Mutating a nanobody against a DUF4367 domain-containing protein

The target was a DUF4367 domain-containing protein from Bacillota: MGTYVEKPSLKVDWEQYADHATNDSMVKRGINQEMVDSYVANGKALSQGNGKYAFVSRDGVAVVTSNGKLVTTWSSANFDANMLEIVDKLFGKGK

The starting binder was this nanobody, numbered sequentially rather than by an antibody scheme: QVQLQESGGGLVQAGGSLRLSCAASGNTDSLVYEGWYRQAPGKEREFVAAILGGVPTSYADSVKGRFTISRDNAKNTVYLQMNSLKPEDTAVYYCASGFREYWGQGTQVTVSS

Structure prediction before any mutation:
């Protein structure tokens, strides 16, 4: 059981899985669909179990189900110093 | 909405151990970056430990080797195992989740010499 998994070939299915709670959270956090797609495309994948994956990038995090449903997302505006240190270790400083 | 409830605090002698629990309820989808913070009287709240997605962890230097953060996915509960407690660990301990958007109300830990 590793913390880091090989990145699955996943994309958010915005047409199939748009819902009010996810949309409200994205608006509150200043995140649009293009940003989420970037987090997934560029992020390192951590398995969350039960078919969910956290994609962690320098600009944000997206949790997505194996069938393309966005569960939650957070931008780097919410990263504290300890999260920034983790990200720096994952991607190297300055990236 | 997510509600976080800390438990497990109390009075313990120096050198002792406690395990704090942070039970999450409601829409637990936000449980991706979780952590423990503490605040002693007259001091600023300080970071103790964090866990990202259940595995990557980070600890404050003052607690490394003594405290362990962990997660029980089935219970949506985050733990802080505190060993070799010192009087300077006395504080109110808060859990946070969702990149610190959600906070519990805190649990008091008092370490007597």
């Amino acid at each position: 059981m590793g913390t880091y998994v090989e990145k699955p070939s996943l994309k958010v299915d915005w047409e199939q899985y748009a819902d009010h709670a996810t949309n409200d959270s994205m608006v509150k956090r200043g995140i649009n669909q293009e940003m989420v797609d970037s987090y997934v495309a560029n992020g390192k994948a951590l398995s969350q179990g039960n078919g969910k994956y956290a994609f962690v990038s320098r600009d944000g995090v997206a949790v997505v189900t194996s069938n393309g449903k966005l569960v939650t997302t957070w931008s780097s505006a919410n990263f504290d110093a300890n999260m920034l240190e983790i990200v720096d270790k994952l991607f190297g400083k300055g990236k | 909405q997510v509600q976080l409830q800390e438990s497990g605090g109390g009075l313990v002698q120096a050198g002792g151990s406690l395990r704090l629990s942070c039970a999450a309820s409601g829409n637990t989808d936000s449980l991706v970056y979780e952590g423990w913070y503490r605040q002693a009287p007259g001091k600023e709240r300080e970071f103790v430990a964090a866990i990202l997605g259940g595995v990557p962890t980070s600890y404050a230097d003052s607690v490394k080797g003594r405290f362990t953060i962990s997660r029980d996915n089935a219970k949506n509960t985050v733990y802080l195992q505190m060993n070799s407690l010192k009087p300077e660990d006395t504080a109110v301990y808060y859990c946070a989740s969702g990149f610190r958007e959600y906070w519990g109300q805190g649990t008091q830990v008092t370490v007597s010499s």

All structures here, and all gains, losses and ties in binding, were computed rather than measured.

With the starting sequence as the working design, Y33W+S58T lowered predicted affinity. In the binder's CDR1 loop, Tyr33 had hydrogen-bonded to target Asp80 and the backbone of target Met83. Tryptophan lay against target Asn82, Met83 and Ile86 but made neither bond. Binder position 58, in CDR2, only grazed the target as serine or threonine. The missing tyrosine hydroxyl was a plausible cause, though the mutations were not separated.

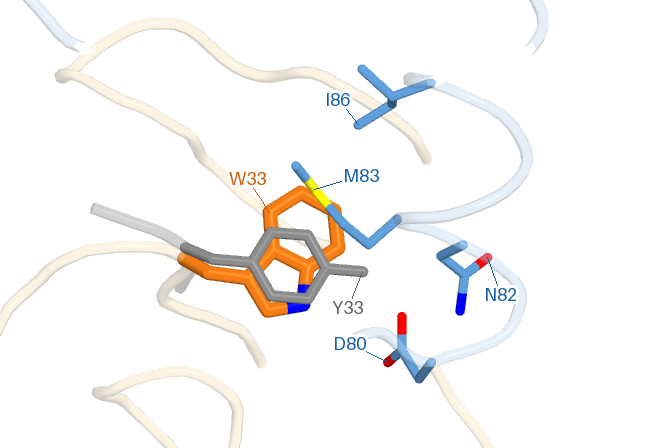
Y33W beside target Asp80, Asn82, Met83 and Ile86, with the old side chain gray, the new one orange and target residues blue. In every panel, a dashed line is a polar contact in that particular model; the text counts only contacts that most of the models share.

The short version for S30I was no predicted change in binding. Ser30 in CDR1 had skimmed target Trp74, whereas isoleucine rested on target Thr72. Binder Val55 picked up target Gly2 while binder Asp29 let go of target Val71, apparently an even trade. The mutation was not kept.

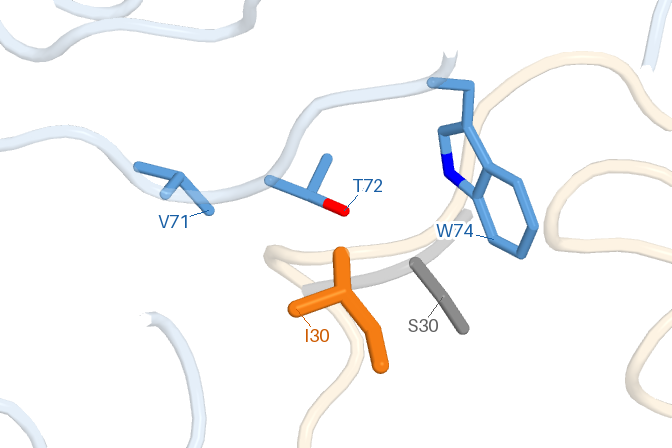
S30I with target Val71, Thr72 and Trp74.

The Y33W+E101Q candidate was predicted to bind the target less favorably than the working design. Tryptophan again gave up the hydrogen bonds of Tyr33. In the binder's CDR3, Glu101 had formed salt bridges with target Lys28 and Arg29; glutamine, similar in shape but neutral, retained only the packing against target Trp74. Since both candidates containing Y33W fared worse, any separate cost of removing the charge stayed unclear.

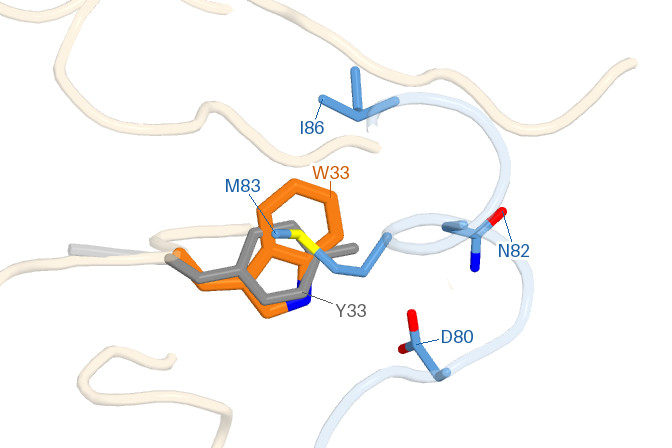
Y33W among target Asp80, Asn82, Met83 and Ile86.

Predicted affinity for the F99Y candidate went down. Phe99 in CDR3 had sat in a largely hydrophobic patch formed by target Val61, Trp74, Asn78, Phe79 and Met83. Tyrosine kept most of this but lost Val61, and binder Asp29 and Glu101 also lost packing. Burying a hydroxyl is costly unless it finds a hydrogen-bond partner, which may explain why so small an addition hurt.

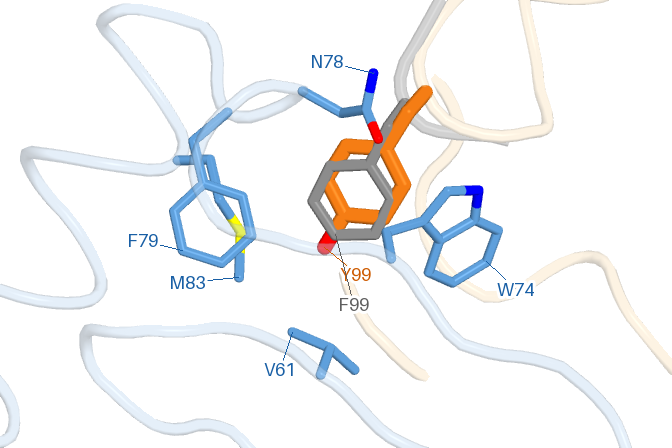
F99Y with target Val61, Trp74, Asn78, Phe79 and Met83.

When Y33K+E101T was tried, modelled binding dropped. Binder Lys33 formed a salt bridge with target Asp80 and a hydrogen bond with target Asn82, but lacked tyrosine's bond to the target's Met83 backbone. Binder Thr101, short and uncharged, lost the salt bridges to target Lys28 and Arg29. The new polar contacts apparently did not cover the combined losses.

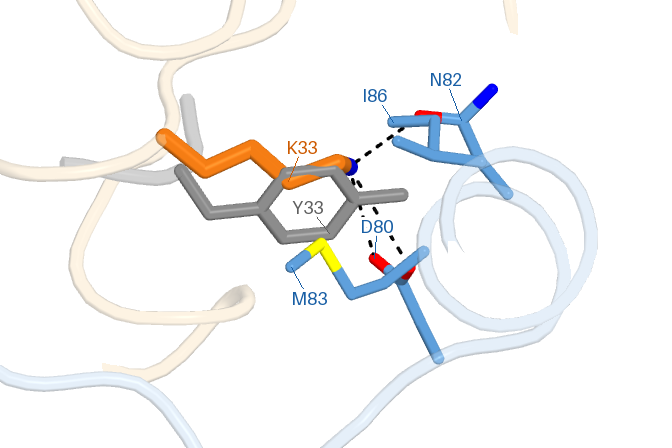
Y33K next to target Asp80, Asn82, Met83 and Ile86.

Y102F seemed to leave predicted affinity intact. Tyr102 in CDR3 had leaned on target Trp74, and phenylalanine made no lasting contact with the target. That packing probably contributed little, a reminder that a visible contact need not be an important one. The starting sequence remained the working design.

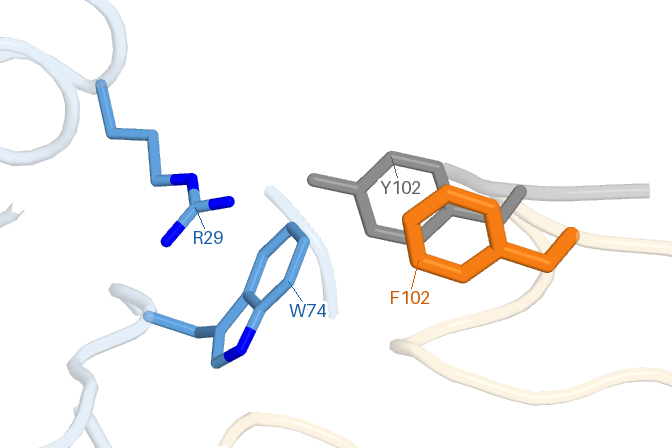
Y102F with target Arg29 and Trp74.

Relative to the working design, D29E+P56G raised predicted affinity. Binder Asp29 had packed against target Val71, while the longer glutamate only brushed Val71 and target Lys52. In CDR2, Pro56 had rested on target Leu46, while glycine merely grazed target Ile86. These lighter contacts did not explain the gain. Replacing rigid proline may have let the loop relax, but neither mutation was tested alone. Both were carried forward.

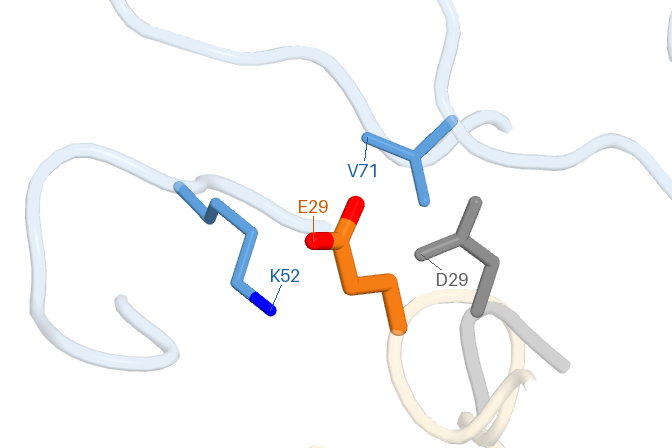
D29E beside target Lys52 and Val71.

For Y33D+F99Y, the verdict was much worse predicted binding. The candidate could not be placed on the target with confidence, so there were no new contacts to interpret. Aspartate would have removed the binder's Tyr33 ring and put a negative charge near target Asp80, presumably compounding a mutation at position 99 that had already been unfavorable alone.

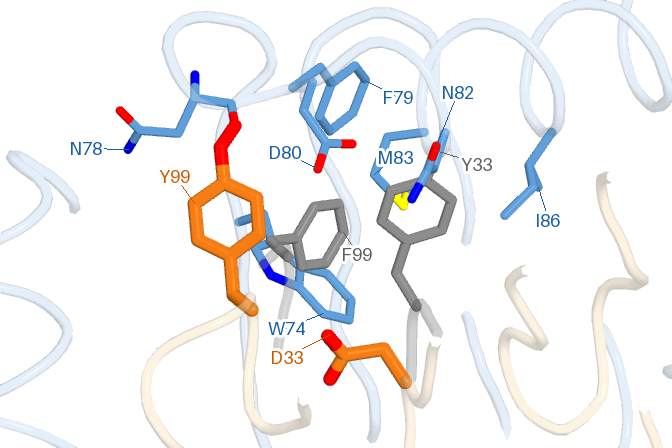
F99Y and Y33D with target Trp74, Asn78, Phe79, Asp80, Asn82, Met83 and Ile86.

In the modelled complex, the G54D candidate bound more favorably than the working design. Gly54 in CDR2 had made no stable contact. Aspartate engaged the target's N-terminal segment, making a backbone-to-backbone hydrogen bond with Gly2, packing against Thr3 and hydrogen-bonding to the backbone of Tyr4. Elsewhere, binder Glu29 and Leu31 gained backbone hydrogen bonds to target Gln48, and Leu31 met target Met1, although some contacts disappeared, including binder Val32 with target Val63. A carboxylate is a good acceptor for backbone amides, so it may have helped pin this end of the target in place. G54D joined the working design.

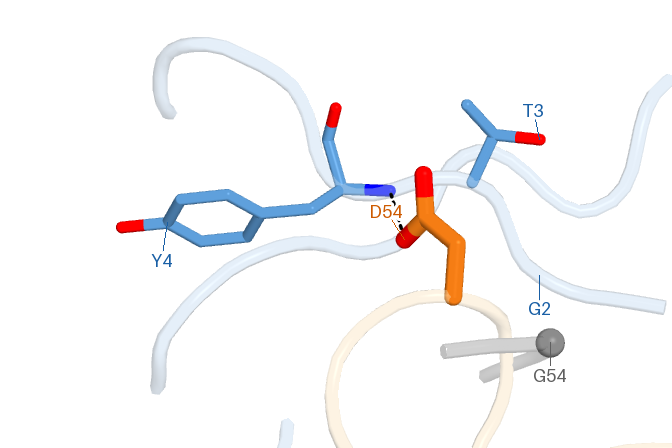
G54D with target Gly2, Thr3 and Tyr4, the old binder laid onto the new pose.

Computed affinity for the E29L candidate fell. By now, binder Glu29 lay against target Lys52 and Val71 and made its backbone hydrogen bond to target Gln48. Leucine kept only a glancing contact with Lys52, and binder Glu34 parted from target Met1. With a lysine nearby, this site probably suited an acidic side chain better than a branched hydrocarbon.

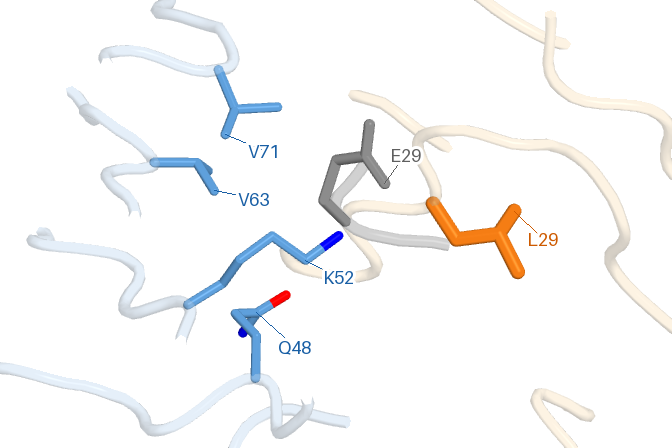
E29L among target Gln48, Lys52, Val63 and Val71.

Y33N+A50V was tried, and modelled binding dropped sharply. Binder Asn33 packed against target Trp74, abandoning tyrosine's hold on target Asp80 and Met83. In CDR2, Ala50 had scarcely reached target Ile86, and the bulkier valine pressed on target Asn82. Binder Leu31, Val32 and Glu34 all lost packing, suggesting a wider disturbance of CDR1, to which either mutation could have contributed.

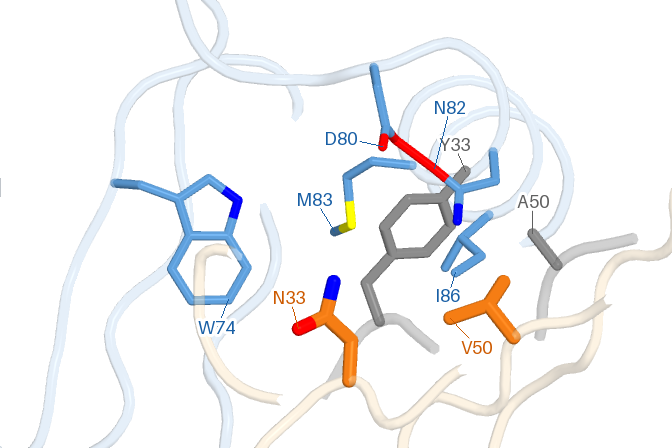
Y33N and A50V with target Trp74, Asp80, Asn82, Met83 and Ile86.

E34Q appeared to leave computed affinity about where it was. Glutamine packed against target Met1 as the binder's Glu34 had, so this CDR1 contact probably did not need a charge. A few other contacts slipped without evident cost, including binder Val32 with target Ala54. The working design kept Glu34.

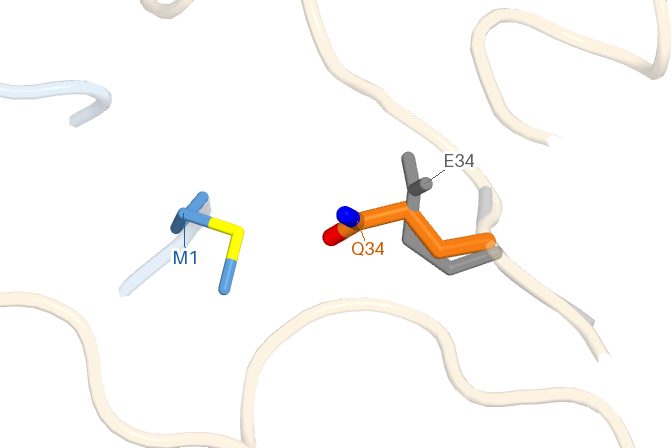
E34Q beside target Met1.

Against the working design, L31A+V55T lowered predicted affinity. Trimming binder Leu31 to alanine left little contact with target Met1, and the backbone hydrogen bond to target Gln48 vanished. Binder Val55 had nestled against target Tyr4 and Leu90, whereas the more polar threonine lay on target Leu46. Next door, binder Asp54 exchanged its bond to the target's Tyr4 backbone for one to Thr3. Lost hydrophobic packing at either mutated site could have been responsible.

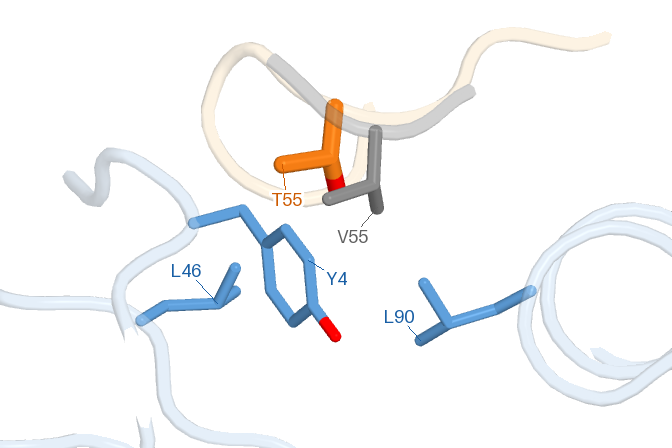
V55T with target Tyr4, Leu46 and Leu90.

In short, G53R+R100N was expected to bind far worse. Arg100 in CDR3 had both packed against target Asp80 and formed a salt bridge with it; neutral asparagine offered only a hydrogen bond. In CDR2, Gly53 had lain lightly by target Gly2 and Leu46, and the much larger arginine merely brushed target Gln48. Binder Glu29 and Leu31 lost contacts too. The missing charge pair and the added bulk were both plausible causes.

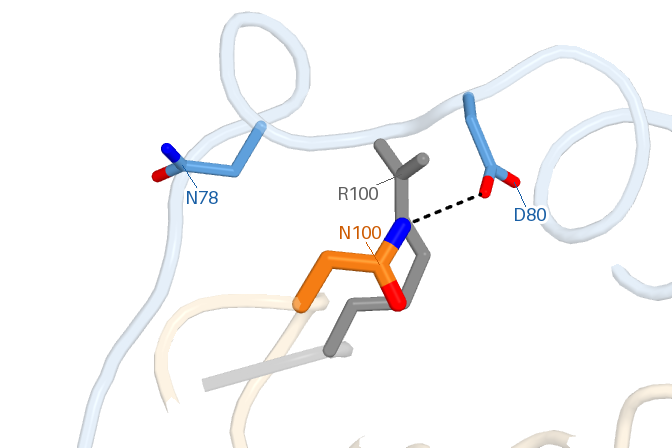
R100N next to target Asn78 and Asp80.

In the predicted complex, the Y33L candidate bound far less favorably than the working design. Leucine still packed against target Met83, but could not reproduce tyrosine's hydrogen bonds to that residue's backbone and to target Asp80. Binder Val32 also shifted from target Trp74 to Val61. This single mutation isolated position 33 and suggested that hydrophobic contact alone was not enough there.

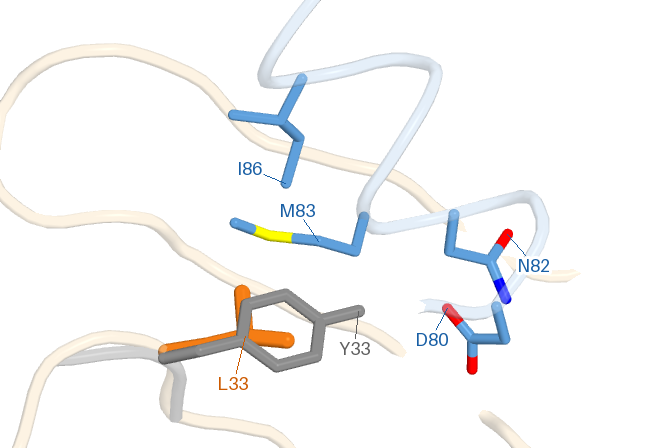
Y33L with target Asp80, Asn82, Met83 and Ile86.

Predicted affinity for the D54S candidate went down. Serine hydrogen-bonded to the backbone of target Met1 and touched target Gly2, but lost aspartate's contacts with target Thr3 and Tyr4. Binder Leu31 and Glu34 also came away from Met1. Since aspartate outperformed both glycine and serine, its carboxylate probably arranged this segment in a way that a short hydroxyl side chain could not.

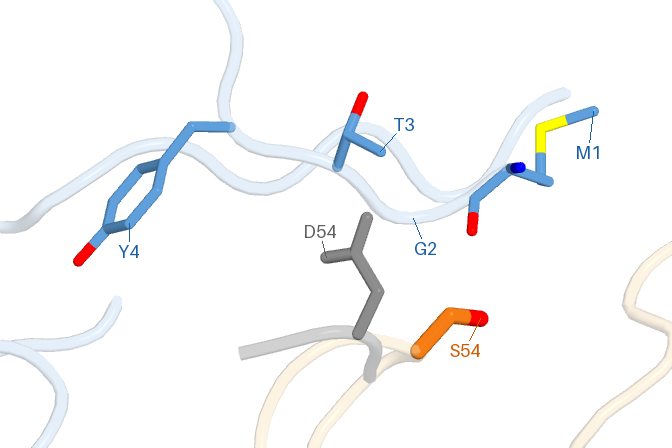
D54S alongside target Met1, Gly2, Thr3 and Tyr4.

When Y33K was tried alone, computed binding fell steeply. Lysine formed a salt bridge with target Asp80 and packed against target Met83, but lost the hydrogen bond to the Met83 backbone. Binder Leu52 also left target Leu46, and binder Ser58 lost a hydrogen bond to target Asn82. A complementary charge was apparently no substitute for a rigid ring holding a hydroxyl in position.

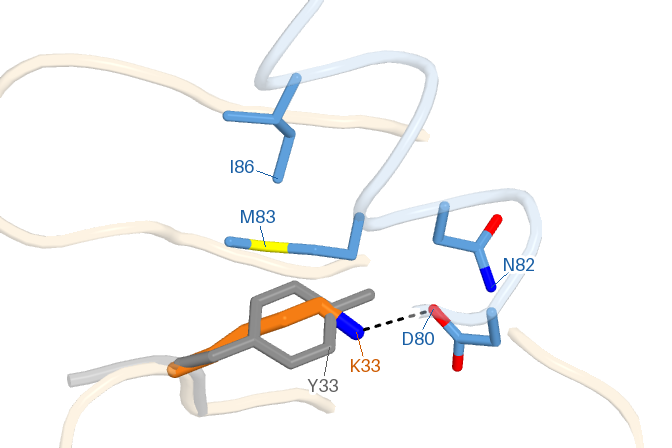
Y33K among target Asp80, Asn82, Met83 and Ile86.

G56L+E101L seemed to diminish predicted affinity. Where glycine had made little contact, binder Leu56 lay against target Thr3, Leu46, Ile86 and Leu90. Binder Leu101 packed against target Trp74 but forfeited the salt bridges to target Lys28 and Arg29. The binder also shifted on the target, rearranging its CDR1 contacts. The extra packing may have been outweighed by the lost charge, the displacement or both.

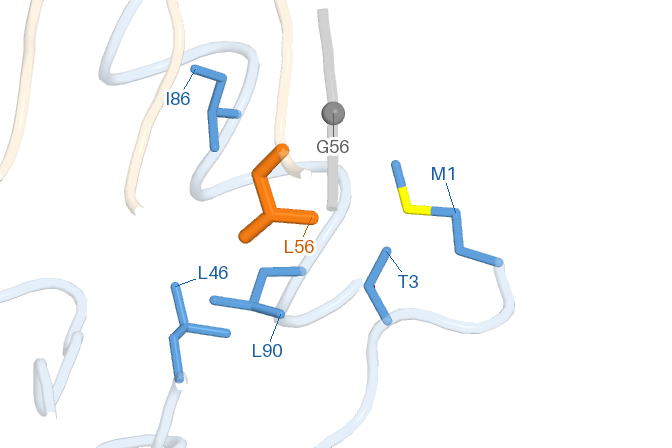
G56L with target Met1, Thr3, Leu46, Ile86 and Leu90.

The best design overall carried D29E+G54D+P56G. Its interface was modelled with confidence, and it was predicted to bind far better than the start.

Its sequence was: QVQLQESGGGLVQAGGSLRLSCAASGNTESLVYEGWYRQAPGKEREFVAAILGDVGTSYADSVKGRFTISRDNAKNTVYLQMNSLKPEDTAVYYCASGFREYWGQGTQVTVSS

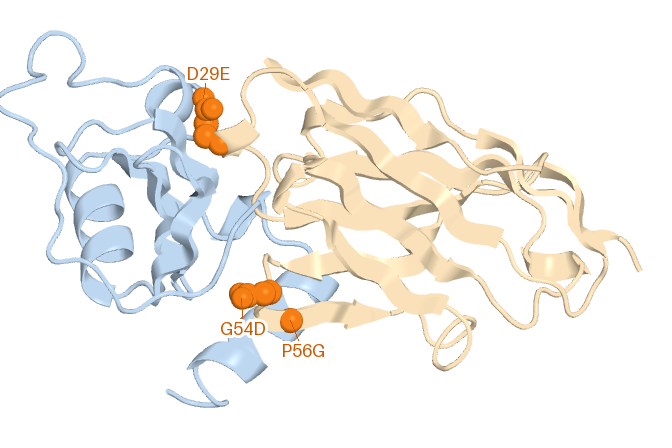
The whole final complex, with the target pale blue, the binder pale orange and the side chains that differ from the start as orange spheres.

Taken together, the predictions favored a binder anchored by Tyr33 and Phe99. Position 33 needed a ring and hydroxyl that could engage target Asp80 and Met83: leucine and lysine were each very costly, and every other candidate that replaced the tyrosine also lost ground. Position 99 preferred phenylalanine to tyrosine against the hydrophobic patch around target Val61, Trp74 and Phe79. Beside it, the predictions favored keeping a positive Arg100 opposite target Asp80 and a negative Glu101 opposite target Lys28 and Arg29, although these were only ever changed along with other positions.

Toward the target's N-terminus, the predictions favored aspartate at binder position 54 and, less certainly, hydrophobic Leu31 and Val55. Binder position 29 did better as glutamate than as leucine, and glycine at 56 was supported only as part of a pair. Binder positions 30, 34 and 102 tolerated the mutations tried without benefiting. The changes to avoid, by these predictions, were adding polarity to the hydrophobic patch, removing paired charges, and trading well-placed hydrogen bonds for bulk or a new salt bridge.